Student: One arginine on the binder's second helix seems to reach for two acidic residues and an aromatic ring on the target. Before I ask about it by number, here is the target, a glycosyltransferase family 1 protein from Flavobacterium, possibly just one domain of it: MKSIVFDIRNYDTNVPMDDYDIICVEEIQNKYDTVACSFVTADVVDRIRLHRVKIKFEWLDSATNLTVDNFLFVQESNMLFFNSPYQWGVIDIANKILKRREDAFYLPTIYRYDNFILVHDELYAESVKYNGERIDNVPIDPPYEMKEYEDRIEYNSPVYGHHILKTC
And here is the starting minibinder, 70 residues long: EPHSLLLEFAKKIEENVGDPKVQKRIVIQYEKAKKKLKENPNHQSAKRFVKEVEEDYPDILKKFEELLKQ
Which target residues does that arginine meet?

Tutor: It is R25. In the starting model it forms salt bridges with the target's E26 and D61 and lies against the target's Y86. Everything we discuss, structures and binding effects alike, is computed; nothing here has been measured.

Student: Then start there. Is R25->Q a favourable mutation for binding the target?

Tutor: No, it is predicted to be strongly unfavourable. R25 pairs with the target's E26 and D61, and glutamine has no charge to offer them, which probably contributes. The model finds no dependable placement for the mutant, so Q25 has no contacts to read. The parent sequence stays as it was.

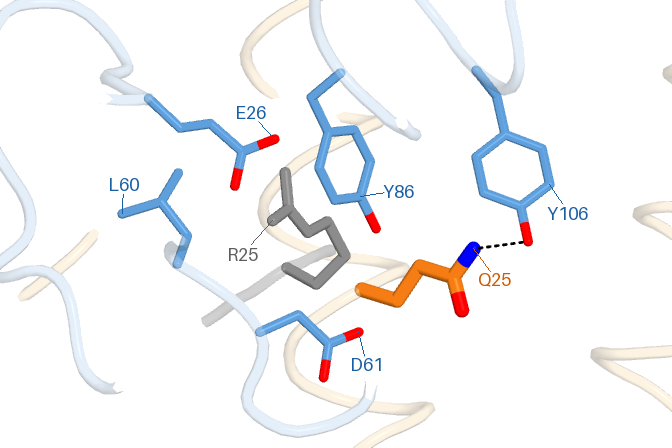
R25->Q in close-up, with the old side chain gray, the new one orange and the target's residues, including E26, D61 and Y86, in blue. Throughout, dashed lines are the polar contacts of just the one model drawn; the discussion ignores those that don't recur across predictions.

Student: Next, F49 on the binder's third helix. True or false: relative to the parent sequence, F49->R would favor binding.

Tutor: False; the prediction is a large loss. F49 rests on the target's F105, aromatic against aromatic. Arginine swaps that nonpolar ring for a charged chain, a likely handicap beside F105. No trustworthy pose comes out for R49, so the parent sequence is kept.

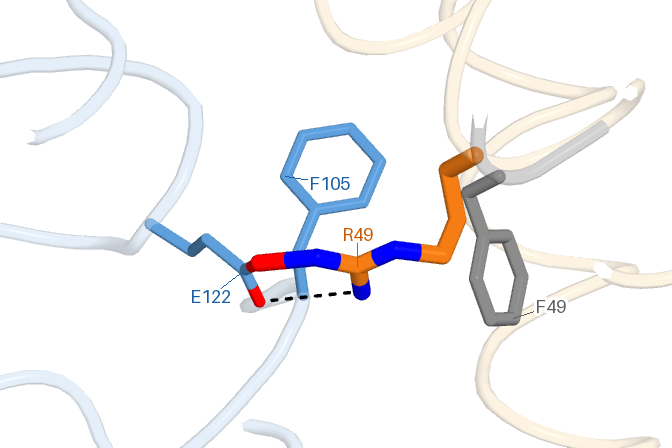
F49->R in close-up, with the target's F105 and E122.

Student: Q29 is on helix 2, one turn along from R25. Is binding preserved in the Q29->M mutant?

Tutor: No, it is predicted to be reduced, though less drastically than in the last two. Q29 touches the target's Y86 and F105, and its side chain hydrogen-bonds to the backbone of F105. M29 still meets F105 and adds Y106, but loses Y86 and that hydrogen bond. Methionine's side chain cannot replace the bond, which may be the cost. The parent sequence is unchanged.

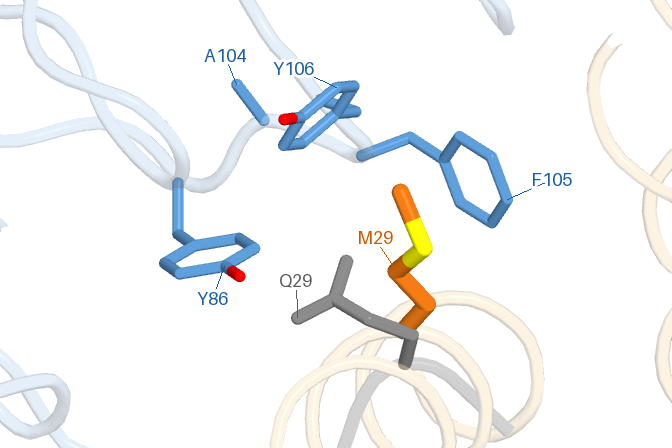
Q29->M in close-up, with the target's Y86, A104, F105 and Y106.

Student: How does the triple mutant K21->R/R25->K/F49->L compare with the parent sequence in its affinity for the target?

Tutor: It falls far short, by prediction. In the parent sequence, K21 hydrogen-bonds to the target's S62, R25 holds E26 and D61, and F49 covers F105. All three replacements are conservative in character, yet the modelled complex has no reliable arrangement. The mutations came together, so the loss can't be assigned to any one of them. The parent sequence stands.

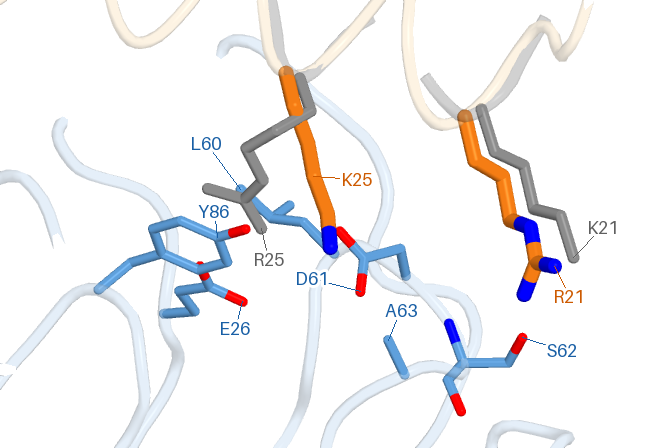
K21->R and R25->K laid onto the earlier design's pose, with the target's E26, D61, S62 and Y86.

Student: Suppose the parent sequence acquires I28->F, also on helix 2. Which way would binding move?

Tutor: Downward, according to the prediction. I28 sits against the target's Y32. F28 keeps Y32 and adds the target's I28 and L60, so its own contacts actually grow. Its neighbours lose some: the binder's K24 gives up Y32 and its hydrogen bond to the backbone of L60, and K32 leaves D103. Perhaps the bulkier ring crowds them. This mutation is not carried forward.

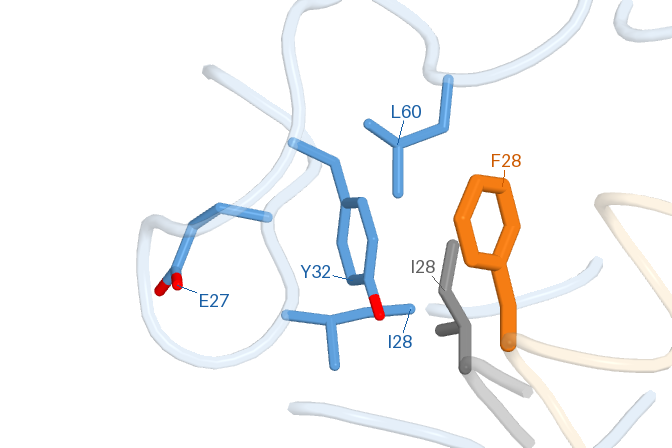
I28->F in close-up, with the target's I28, Y32 and L60.

Student: Is binding preserved, improved or reduced following S4->N/K36->F/H43->D? That changes the first loop, helix 2 and the loop before helix 3.

Tutor: Preserved, more or less, in the prediction. S4's hydrogen bond to the target's E122 dwindles to a marginal contact at N4. F36 stays on L123, as K36 did. H43 touches L123 and D141 and hydrogen-bonds to the backbone of I140; D43 instead hydrogen-bonds to Y160 but puts a negative charge near D141. Gains and losses may offset each other, but the set can't be untangled. With no improvement, the parent sequence remains.

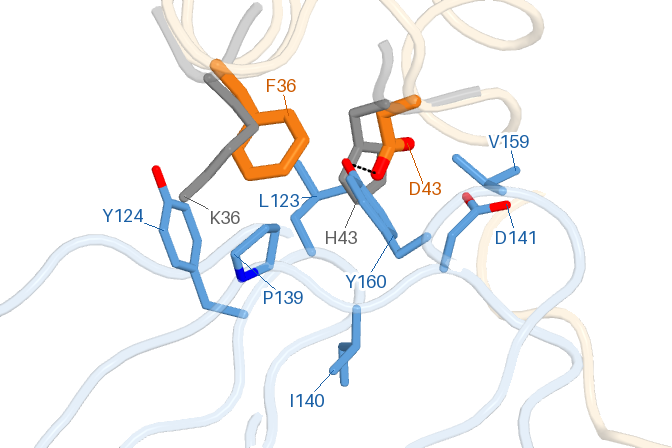
K36->F and H43->D in close-up, with the target's L123, I140, D141 and Y160.

Student: Back to the arginine, this time alone. Is R25->K favourable?

Tutor: No, strongly unfavourable, the model predicts. Lysine keeps the positive charge that R25 offers E26 and D61, yet the mutant has no settled pose. Charge alone therefore seems insufficient; arginine's larger, flatter end group may matter too, including beside Y86. The parent sequence keeps R25.

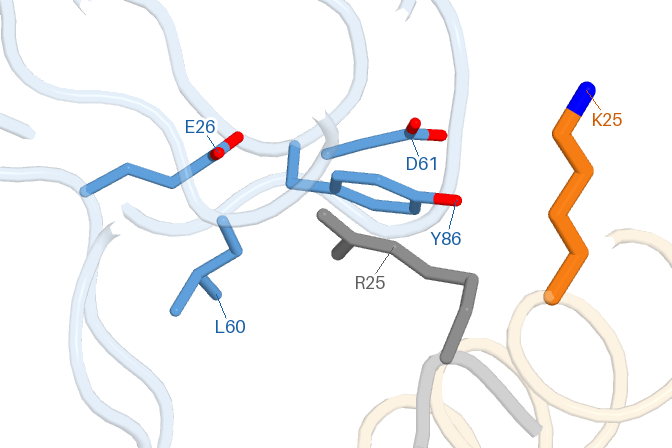
R25->K in close-up, with the target's E26, D61 and Y86.

Student: L5 opens helix 1. True or false: L5->K would favor binding over the parent sequence.

Tutor: True, as a prediction. L5 lies on the target's Y106 and L107, while its backbone hydrogen-bonds to E122. K5 gives up Y106 but keeps L107 and the backbone bond, and its side chain gains a hydrogen bond to the backbone of L107. That extra polar contact, plus a positive charge near acidic E122, plausibly helps. L5->K is carried forward, so the parent sequence now has K5.

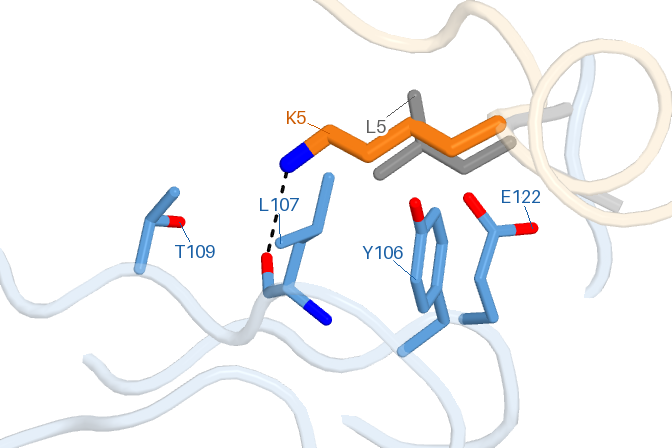
L5->K in close-up, with the target's Y106, L107 and E122.

Student: From that new parent, is binding preserved in the E1->D/K5->F/Q29->M mutant?

Tutor: No, a severe reduction is predicted. E1 makes only slight contact with the target's M146, so the weightier positions are K5, bonded to the backbone of L107, and Q29, bonded to the backbone of F105. Neither F5 nor M29 has a side chain able to make such bonds, a possible reason. There is no dependable pose, and the shares can't be separated. K5 and Q29 stay.

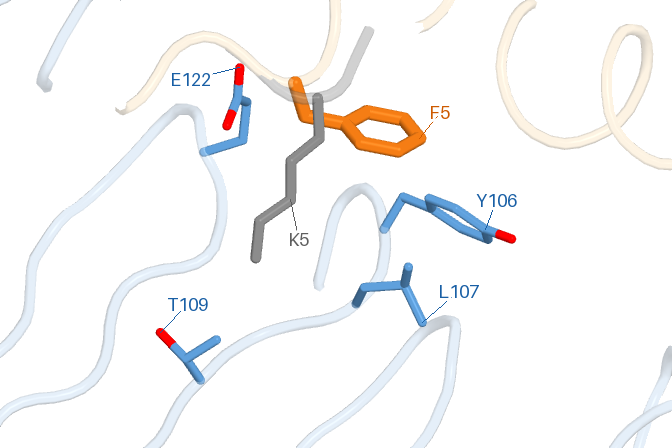
K5->F in close-up, with the target's Y106, L107 and E122.

Student: How does E31->L, on helix 2, compare with the parent sequence in affinity?

Tutor: It matches closely, by prediction. The binder's E31 has a salt bridge with the target's K31 and a hydrogen bond to Y32. L31 loses both and rests on the target's I28, while the binder's L67 moves onto K31. The new nonpolar contacts may make up for the lost polar ones. Without a gain, the parent sequence keeps E31.

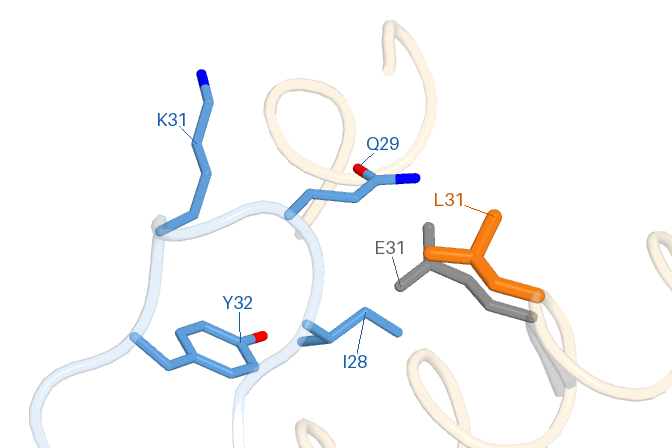
E31->L in close-up, with the target's I28, K31 and Y32.

Student: If the parent sequence acquires R25->L/A33->W/H43->V, which direction does binding move?

Tutor: Sharply downward, the prediction says. R25 and H43 both make polar contacts, H43 to the backbone of the target's L123 and I140, and neither leucine nor valine can supply them from its side chain. A33 only grazes F105, and tryptophan is far larger. Any of these could hurt, but with no clear pose the culprit is unknown. None is kept.

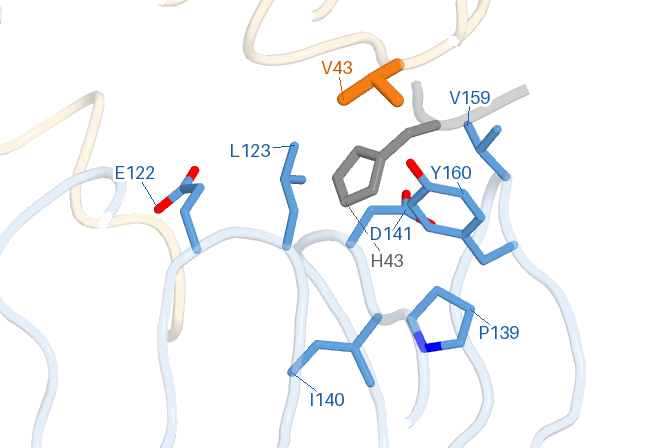
H43->V in close-up, with the target's L123, I140, D141 and Y160.

Student: Is binding preserved, improved or reduced following R25->I/K36->L/Q70->D, the last being the binder's final residue?

Tutor: Reduced, in the prediction, but this time with a readable pose. I25 still touches Y86 but has no salt bridge to E26 or D61, a likely cost. L36 holds L123 and adds Y124. Q70 had only a faint contact with K31, and D70 has none that lasts. The combination hides each mutation's share, and the parent sequence is unchanged.

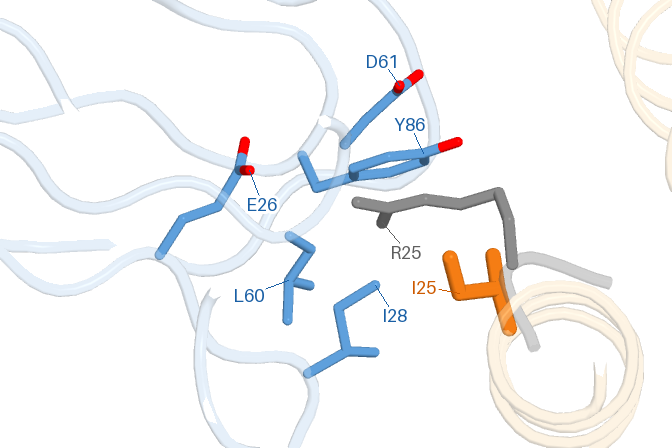
R25->I in close-up, with the target's E26, D61 and Y86.

Student: What about reversing the charge: is R25->E favourable?

Tutor: No, strongly unfavourable by prediction. R25 faces the target's E26 and D61, so glutamate would set a negative charge where two already sit, and repulsion is the natural inference. No confident placement emerges for E25. R25 stays in the parent sequence.

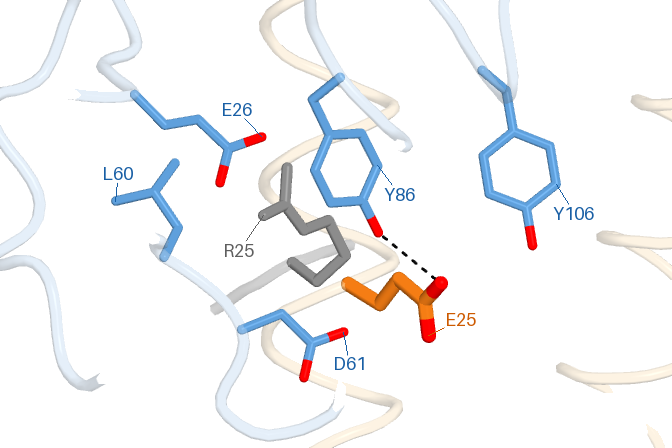
R25->E in close-up, with the target's E26, D61 and Y86.

Student: True or false: A10->L/I13->V/A33->V would favor binding. The first two are on helix 1, the third on helix 2.

Tutor: True, the model predicts. Positions 10 and 13 have no steady target contact before or after. A33 barely reaches the target's F105, whereas V33 rests on it, and slightly more nonpolar surface there may help. Meanwhile the binder's L6, Q29 and F49 let go of F105, and K36 moves onto it. The contacts don't show what L10 and V13 contribute, so the credit stays shared. All three are carried forward.

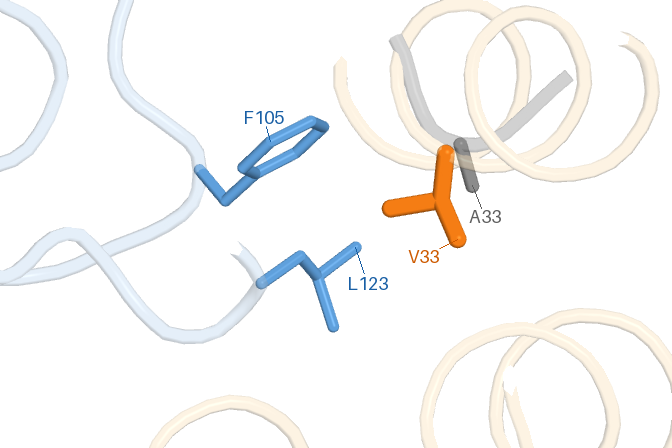
A33->V in close-up, with the target's F105 and L123.

Student: With those in the parent sequence, is binding preserved in K12->R/K32->E/V33->E?

Tutor: No, a large drop is predicted. K32 touches the target's I28, D103 and F105 and hydrogen-bonds to the backbone of A104; E32 would bring a negative charge towards D103. E33 would also put charge where V33 meets F105. Either could be harmful, while K12 only skims Y106. The pose is unreliable and the effects are inseparable, so the parent sequence holds.

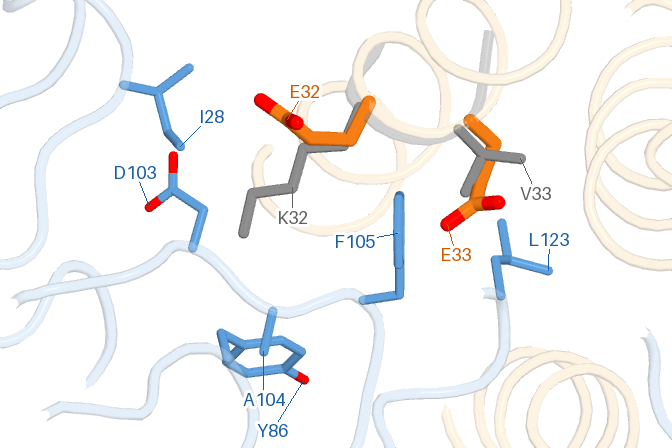
K32->E and V33->E laid onto the earlier design's pose, with the target's D103, A104 and F105.

Student: And F9 on helix 1: how does the F9->A mutant compare in affinity?

Tutor: It falls short of the parent sequence, by prediction. F9 touches both Y86 and Y106 of the target; A9 reaches only Y106. Losing the aromatic ring probably removes useful nonpolar contact. F9 is kept.

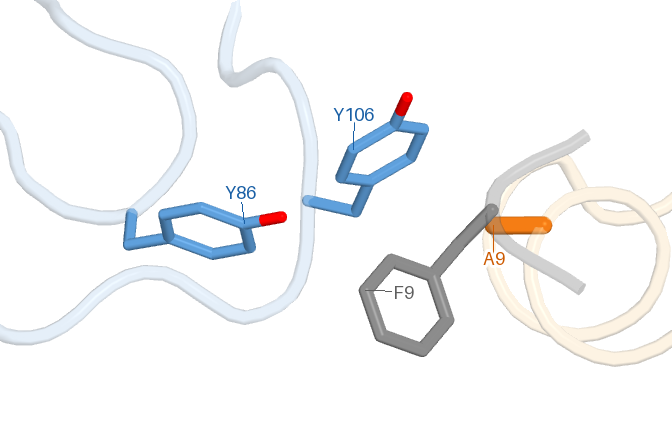
F9->A in close-up, with the target's Y86 and Y106.

Student: So which design ends up on top?

Tutor: The one carrying L5->K, A10->L, I13->V and A33->V, predicted to be far better than the start: EPHSKLLEFLKKVEENVGDPKVQKRIVIQYEKVKKKLKENPNHQSAKRFVKEVEEDYPDILKKFEELLKQ

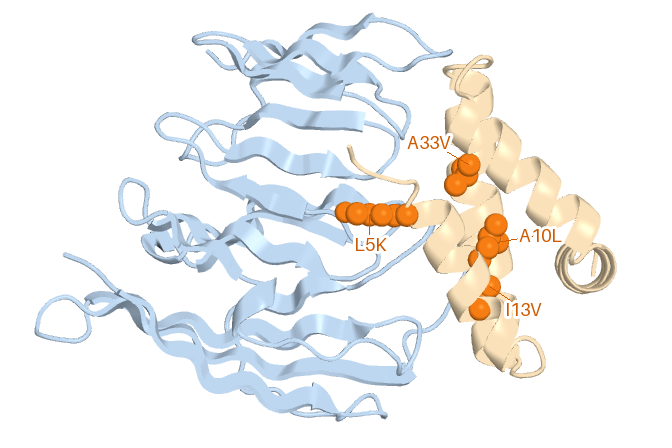
The whole final complex, with the target pale blue, the binder pale orange and the side chains that differ from the start shown as orange spheres.

Student: What, then, does this target want from a binder?

Tutor: The predictions favor arginine at 25, facing the target's E26, D61 and Y86; every replacement tried there, alone or in company, scores worse. They favor a side chain at 29 that can hydrogen-bond to the backbone of F105, as glutamine does, and lysine at 5 for the backbone of L107. Position 9 wants an aromatic for Y86 and Y106, and 28 prefers isoleucine to the bulkier phenylalanine.

Other lessons are softer. Valine at 33 suits F105, but it arrived with two other mutations. Lysine at 32 looks sensible near D103, though glutamate was tried only in a group. Phenylalanine at 49 is safer than arginine, even though its contact with F105 is gone in the final model. Position 31 tolerates leucine, while 36 and 43 were never tested alone. Q44 and S45 bond to D141 and were never varied, so keeping them is the cautious choice.

Above all, avoid negative charge facing E26 and D61, and don't assume that lysine can stand in for arginine there.